# A nanobody against a cyanobacterial DUF4087 protein

The site on this DUF4087 domain-containing protein from Cyanophyceae mixes aromatic rings and prolines with polar and charged groups. A binder has to cover the oily surfaces while giving new partners to any polar atoms it shuts off from water. All structures and binding effects described here are inferred by computation, and none has been measured.

Target sequence: MKPFHFLLFPVPCSLSRSAIPTIISCFFTLNLPANALETRCGWLSNPTPANWFLKDTEGTWTLSVQGGYQASGMENIPDLDGPEYVKTNGNYGYTCACLDVNTESSQMRITSIQSVQPLSLSTCQEDPNLPAW

Starting nanobody: EVQLVESGGGLVQPGGSLTLSCAASGSNFSKYDMAWYRQAPGKKRELVAGILTSGVAYYMDSVKGRFTISRDNAKNSVYLQMNSLRAEDTAVYYCAASEGGGGSGGYQYWGQGTLVTVSS

A model of the two together, with the target as the first chain:
């Protein structure tokens, strides 16, 4: 039971409504239908030109495919180089990152990229919930 | 665990075609991202094409438009259709699979390889 219409009280999220047990959801950002911004962290991969993927705890998300699908905001991916970038094919490769994105889960697609925060490789390597790359 | 066995390699003339197959046995094939790699003598192994569990496929530039990767989860198989073959495609081709788990990235399961020779 989690109605939160809400209006309530500032919210602790707590409560309202919800909180309790059900509380939490009170921040619902109830303005979050399918377009909610999400933070997803994992292996950001560019194995070949124009093919970009994010491999996280839920699977492999597509950012772009050469000659086909492309998320909005690809320009927000910084130039990836330096010791935290693993080159696997010339200058192509992967790194660990968190991205702020919108998704479409039925096709495992990232639909927009708002920001990218590169992380140390050890952050992904030491996360037992991430798949190996 | 999954075990992978490639087949379909052989000798072909430039401009010809071959289809490689990779049969998987063992656990949940549909949960693996799959790929084909190749290694020519004296060179590093390189990714040729990959296909995700979602069915999304991607290719290295030199084969895009000539090679097609596909998968058939009901037959636990992945395929590489190679058309318009060139001498530079000569290599041992390896099937690879990736599943989640700890450790550093990459493909964890590999087949034994199948040799493709393109020569007139």
């Amino acid at each position: 039971m989690k109605p939160f219409h809400f209006l309530l009280f500032p919210v602790p999220c707590s409560l309202s409504r919800s909180a309790i047990p059900t509380i939490i959801s009170c921040f619902f950002t109830l303005n979050l239908p399918a377009n909610a911004l999400e933070t997803r962290c994992g292996w950001l991969s560019n194995p070949t030109p124009a093919n970009w993927f994010l491999k996280d705890t839920e699977g492999t998300w597509t950012l772009s495919v050469q000659g086909g699908y492309q998320a909005s905001g690809m320009e927000n991916i910084p130039d990836l180089d330096g010791p935290e970038y693993v080159k696997t094919n010339g200058n192509y490769g992967y790194t660990c990152a968190c991205l702020d994105v919108n998704t479409e889960s039925s096709q495992m697609r990232i639909t927009s990229i708002q920001s990218v925060q590169p992380l140390s490789l050890s952050t992904c390597q030491e996360d037992p919930n991430l798949p190996a790359w | 665990e999954v075990q992978l066995v490639e087949s379909g390699g052989g000798l072909v003339q430039p401009g010809g075609s071959l289809t490689l197959s990779c049969a998987a046995s063992g656990s949940n094939f549909s949960k693996y991202d799959m790929a084909w790699y190749r290694q020519a003598p004296g060179k590093k192994r390189e990714l040729v094409a990959g296909i995700l569990t979602s069915g999304v496929a991607y290719y290295m530039d030199s084969v895009k438009g000539r090679f097609t990767i596909s998968r058939d989860n009901a037959k636990n198989s992945v395929y590489l259709q190679m058309n318009s073959l060139r001498a530079e495609d000569t290599a041992v081709y390896y099937c690879a699979a990736s599943e989640g788990g700890g450790g550093s990235g990459g493909y964890q399961y590999w087949g034994q390889g199948t040799l493709v020779t393109v020569s007139s």

Numbering runs sequentially along each chain and follows no antibody scheme. Every substitution is in the nanobody, whose binding loops are CDR1, CDR2 and CDR3. Each candidate is made from, and compared with, the best design so far.

## CDR2 and CDR3

What happens when Tyr59 to Leu in CDR2 is paired with Ser104 to Lys in CDR3?

Result: The modelled interaction gets much weaker, and the starting design stays. Tyr59 makes a backbone hydrogen bond to target Thr48, and Ser104 grazes target Trp133. The candidate has no reliable pose, so neither substitution can be singled out.

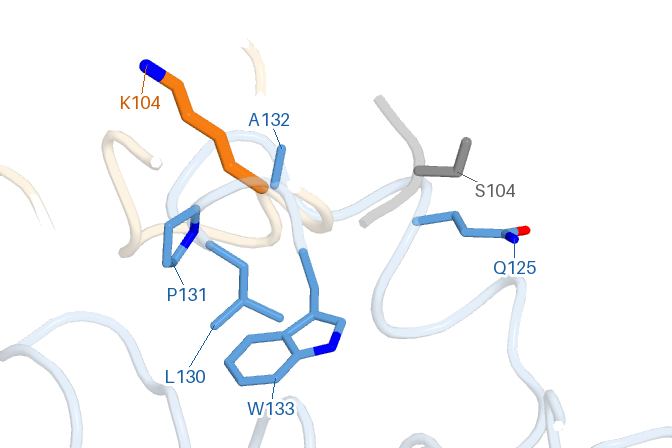
Ser104 to Lys on the earlier pose, with the old side chain gray, the new one orange and target residues, including Pro131 and Trp133, blue. Throughout, dashed lines are the polar contacts of just the one model drawn; some don't hold up in repeat predictions, and the text doesn't count them.

How does Leu52 to Lys in CDR2 fare alone?

Result: It is predicted to diminish binding sharply and is dropped. Leu52 rests against target Phe53 and Thr60, whereas the lysine version cannot be placed with confidence. Burying a charge against that ring is probably costly.

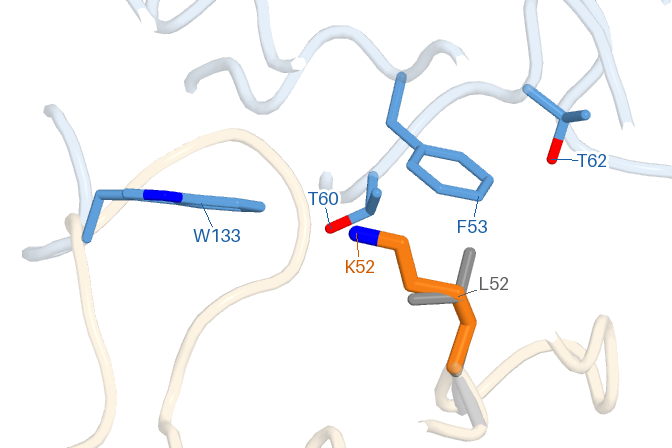
Leu52 to Lys on the earlier pose, near target Phe53, Thr60 and Thr62.

What about Tyr59 to His with Gly101 to Val in CDR3?

Result: The calculation strongly disfavors the pair. Tyr59's backbone bonds to target Thr48 and Gly101 brushes target Pro131, but no dependable pose remains afterward. Histidine could make the same backbone bond, so these contacts do not explain the loss.

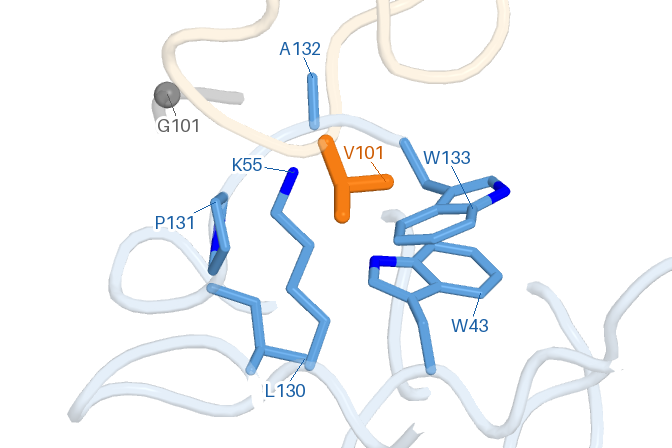
Gly101 to Val on the earlier pose, among target Trp43, Lys55, Pro131 and Trp133.

## CDR1 and its neighboring loops

What follows from Asp33 to Pro in CDR1 with Thr53 to Ile in CDR2?

Result: This candidate is far inferior by the score. Asp33 hydrogen-bonds to target Thr60, while Thr53 has no lasting contact. Proline cannot replace the carboxylate, which may be why the new pose is uncertain.

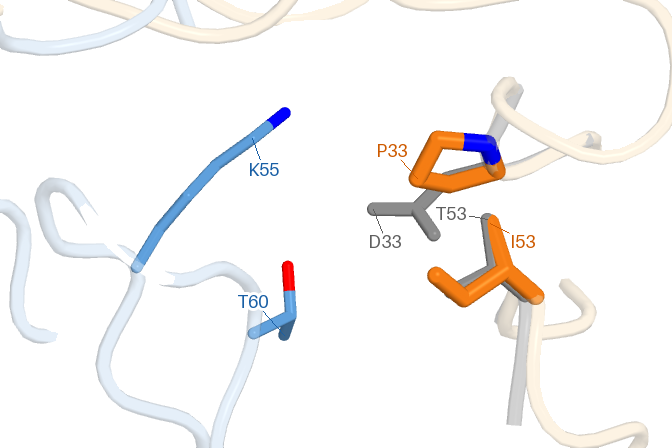
Asp33 to Pro and Thr53 to Ile on the earlier pose, with target Lys55 and Thr60.

How does Asp33 to His do alongside Gly100 to Ile in CDR3?

Result: The pair is predicted to destabilize the complex severely. It replaces the acid that bonds to target Thr60 and adds bulk where Gly100 skims target Pro131. Either could account for the lack of a credible pose.

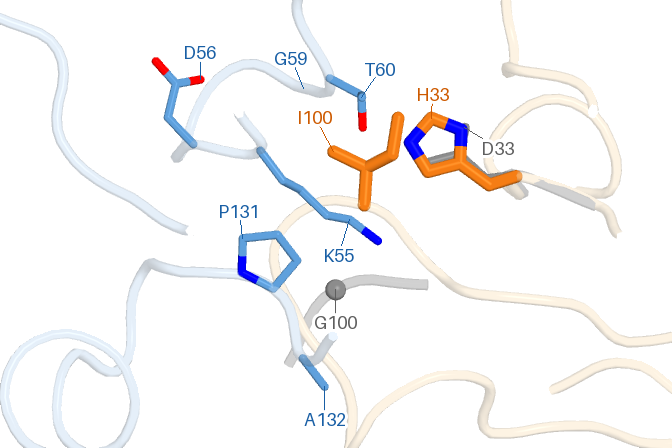
Gly100 to Ile and Asp33 to His on the earlier pose, near target Lys55, Thr60 and Pro131.

What comes of Val56 to Phe and Tyr58 to Asp in CDR2, plus Gly101 to Pro and Gly105 to Leu in CDR3?

Result: Predicted binding falls steeply. Tyr58 lies against target Pro47, Asn51 and Phe53, while the other three original residues make only glancing contact. Losing its ring is a plausible cause, but four substitutions and an uncertain pose leave that unproven.

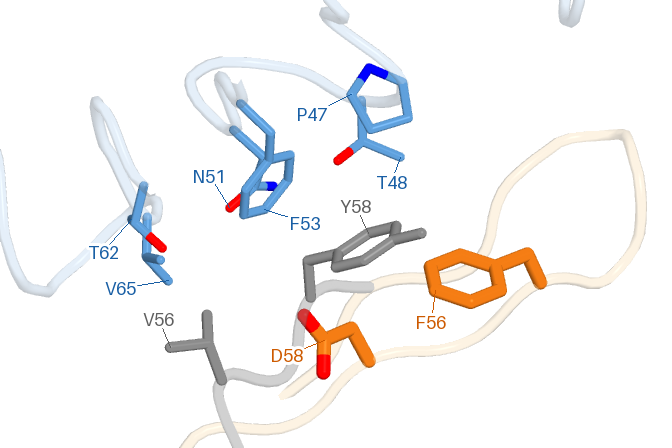
Tyr58 to Asp and Val56 to Phe, with target Pro47, Asn51, Phe53 and Val65.

What is the effect of Asp33 to Leu, Tyr58 to Leu, Tyr59 to Val and Ser104 to Arg?

Result: The set is heavily disfavored by the calculation. It alters the partners of target Thr60, Phe53 and Thr48 at once, along with a faint contact to target Trp133. No trustworthy pose emerges to show which matters most.

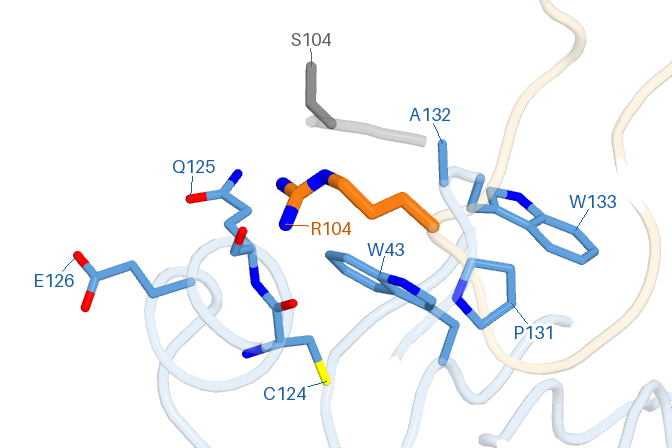
Ser104 to Arg on the earlier pose, near target Trp43, Glu126 and Trp133.

Where do Asp33 to Glu, Tyr58 to His, Gly100 to Arg and Gly102 to Ala lead?

Result: The modelled interaction becomes far weaker, so the starting design still stands. Glutamate keeps the charge facing target Thr60, but histidine offers target Phe53 a smaller ring, and two CDR3 glycines with little or no contact acquire side chains. The new contacts cannot be assigned reliably.

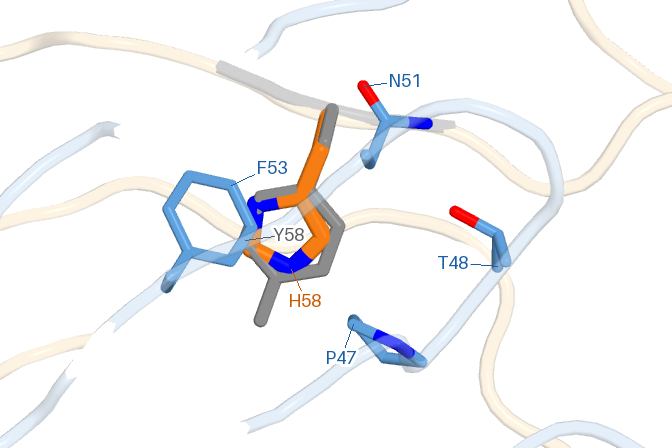
Tyr58 to His on the earlier pose, beside target Pro47, Thr48, Asn51 and Phe53.

## Along the CDR3 loop

What does Gly100 to Arg do by itself?

Result: It is predicted to diminish binding greatly and is discarded. Gly100 only skims target Pro131, yet arginine leaves no convincing pose. The loop may need glycine's small size or flexibility here, and this substitution alone could account for the previous candidate's result.

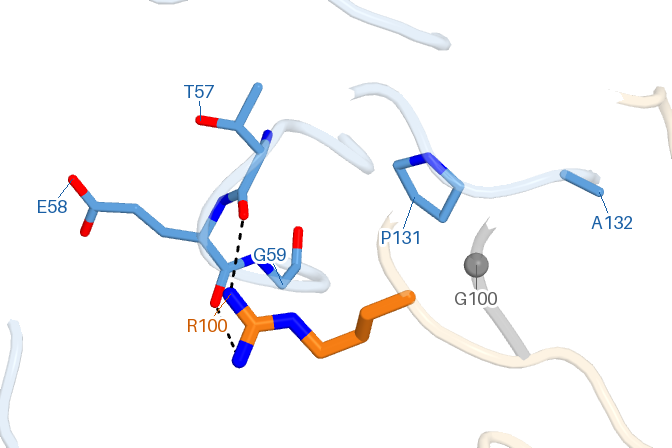
Gly100 to Arg, with target Thr57, Glu58, Gly59 and Pro131.

How does CDR3 respond to Glu99 to Tyr, Gly101 to Met, Ser104 to Gln and Gly106 to Glu?

Result: The modelled interaction gets stronger, and all four enter the best design so far. The pose shifts, and where Gly101 brushed target Pro131, Met101 packs against target Trp43 and Lys55. The other contacts stay light: residue 99 remains by target Pro131, residue 104 moves from target Trp133 to Trp43 and Tyr94, and residue 106 from target Ala132 and Trp133 to Tyr94. Methionine's flexible, nonpolar chain suits an aromatic surface, though its contribution is not isolated.

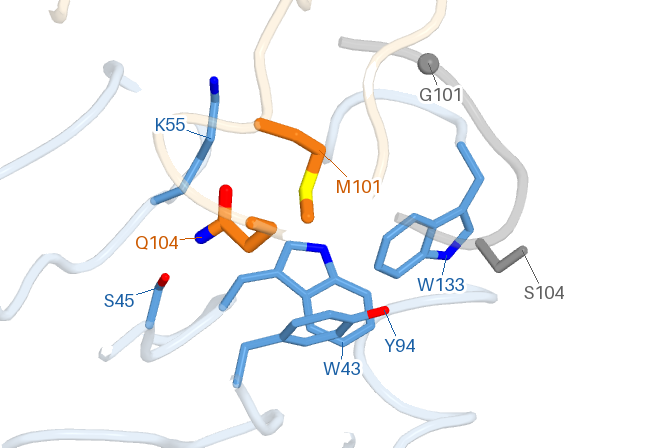
Gly101 to Met and Ser104 to Gln, with the old binder on the new pose, near target Trp43, Lys55 and Tyr94.

What happens with Leu52 to Val in CDR2 and Gly102 to Val in CDR3?

Result: Together they are predicted to boost binding, and both are kept. Val52 preserves leucine's packing against target Phe53 and Thr60, while Val102 reaches target Trp133 from a position that had no steady partner. Elsewhere, binder Ser54 and Met60 gain contact with target Met108 and Asn89 respectively, and binder Asp61 stops packing against target Pro49. Broader packing may explain the gain.

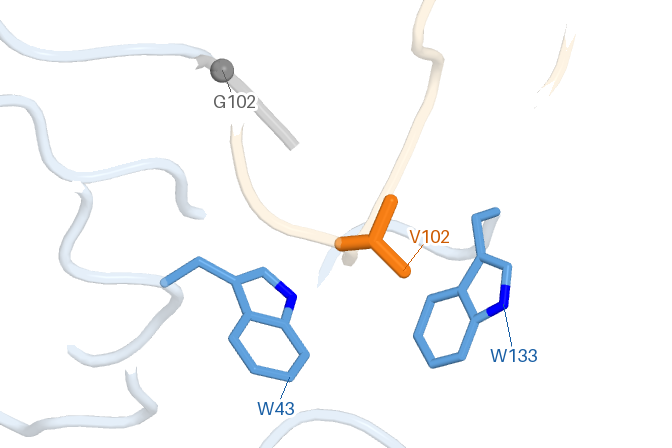
Gly102 to Val, with the old binder on the new pose, beside target Trp43 and Trp133.

How do Val52 to Leu, Val56 to Phe, Gly100 to Ser and Met101 to Lys compare?

Result: The candidate is far inferior by the score and is set aside. Beforehand, both valines touch target Phe53, Gly100 makes only light contacts, and Met101 packs against target Trp43 and Trp133. Afterward the pose is unresolved. Leucine at 52 allowed a pose earlier, so suspicion falls more on the other three substitutions.

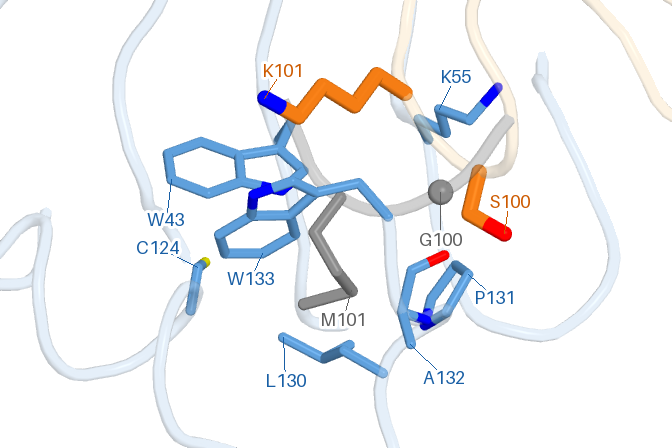
Met101 to Lys and Gly100 to Ser on the earlier pose, near target Trp43, Lys55 and Trp133.

What does Met101 to Tyr do alone?

Result: It is predicted to destabilize the complex, so methionine stays. Met101 packs against target Trp43 and Trp133 and bonds to Trp43 through its backbone, whereas Tyr101 merely grazes target Asp127 and Pro128. Binder Val102 also loses its packing against Trp133, although binder Thr53 gains a hydrogen bond to the backbone of target Thr60. The rigid ring probably cannot fit where methionine does.

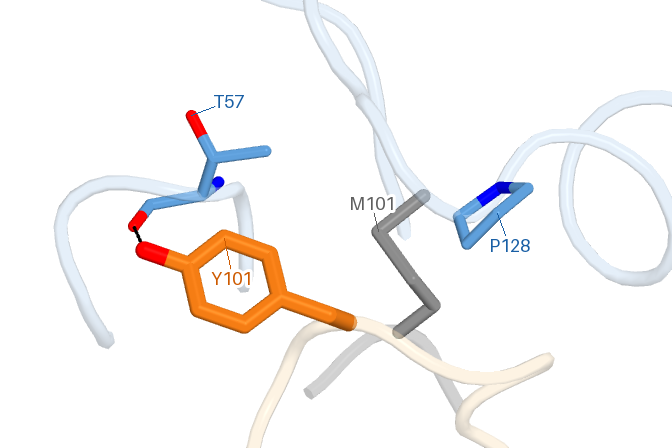
Met101 to Tyr, with the old binder on the new pose, near target Thr57 and Pro128.

## CDR1 and the flank of CDR3

What is the effect of Asp33 to Glu on its own?

Result: The calculation favors it, and it is carried forward. Both acids form a salt bridge with target Lys55 and a hydrogen bond to target Thr60. The differences lie elsewhere: the backbones of binder Tyr99 and Gly100 now bond to Lys55, and that of Val102 to target Ser45. Binder Lys64 loses its hydrogen bonds to target Gln66, and Val102 its packing against target Trp133. The longer acid may position Lys55 to meet CDR3. Its earlier appearance in a disfavored candidate came in a different background and alongside Gly100 to Arg.

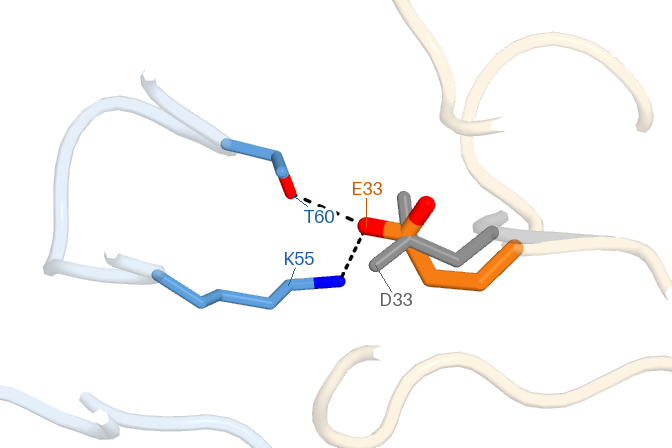
Asp33 to Glu, with target Lys55 and Thr60.

How does Glu106 to Ile in CDR3 fare?

Result: The modelled interaction gets much weaker, and glutamate is retained. Ile106 packs against target Trp133, which Glu106 hardly reaches, and binder Asp61 and Val102 gain packing against target Pro49 and Thr60 respectively. However, the backbone bonds from Tyr99 and Gly100 to target Lys55, and from Gly103 to target Thr88, disappear. Those bonds appear to be worth more than the added packing.

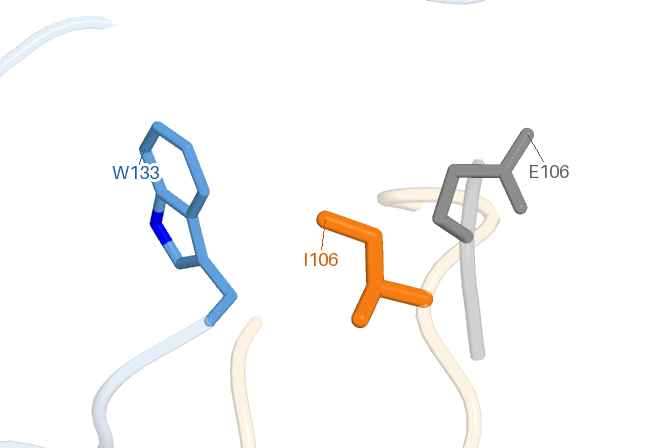
Glu106 to Ile, beside target Trp133.

## The whole interface

The best design overall carries Asp33 to Glu, Leu52 to Val, Glu99 to Tyr, Gly101 to Met, Gly102 to Val, Ser104 to Gln and Gly106 to Glu. It is far superior to the start by the score, and its interface is predicted with confidence.

Final nanobody: EVQLVESGGGLVQPGGSLTLSCAASGSNFSKYEMAWYRQAPGKKRELVAGIVTSGVAYYMDSVKGRFTISRDNAKNSVYLQMNSLRAEDTAVYYCAASYGMVGQGEYQYWGQGTLVTVSS

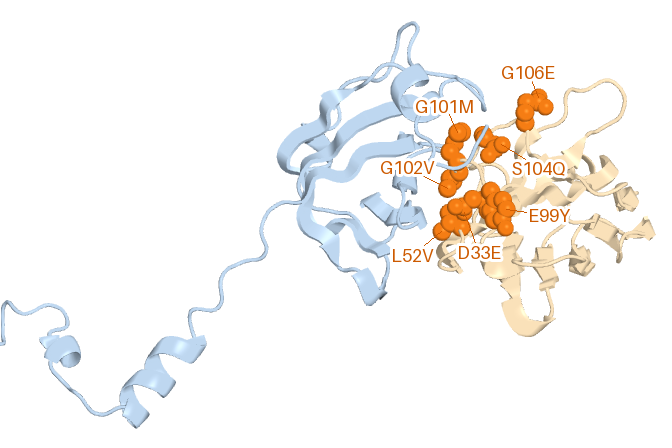
The whole final complex, with the target pale blue, the binder pale orange and side chains that differ from the start as orange spheres.

The predictions favor an acid at binder position 33, preferably glutamate in this background, to engage target Lys55 and Thr60. They favor nonpolar and aromatic cover for target Phe53, supplied by binder Val52, Val56, Tyr58 and Val102. At position 101 they prefer flexible methionine, which lies against target Trp43, Tyr94 and Trp133. Framework residues Met60, Asp61 and Lys64 add contacts with the target's loops.

They also favor a CDR3 whose backbone can hydrogen-bond to target Lys55, Ser45 and Thr88, with glycine kept at 100. The substitutions to avoid, each disfavored alone, are lysine at 52, arginine at 100, tyrosine at 101 and isoleucine at 106. Keeping Tyr58 and Tyr59 looks prudent, although they are only ever replaced in combination with other residues.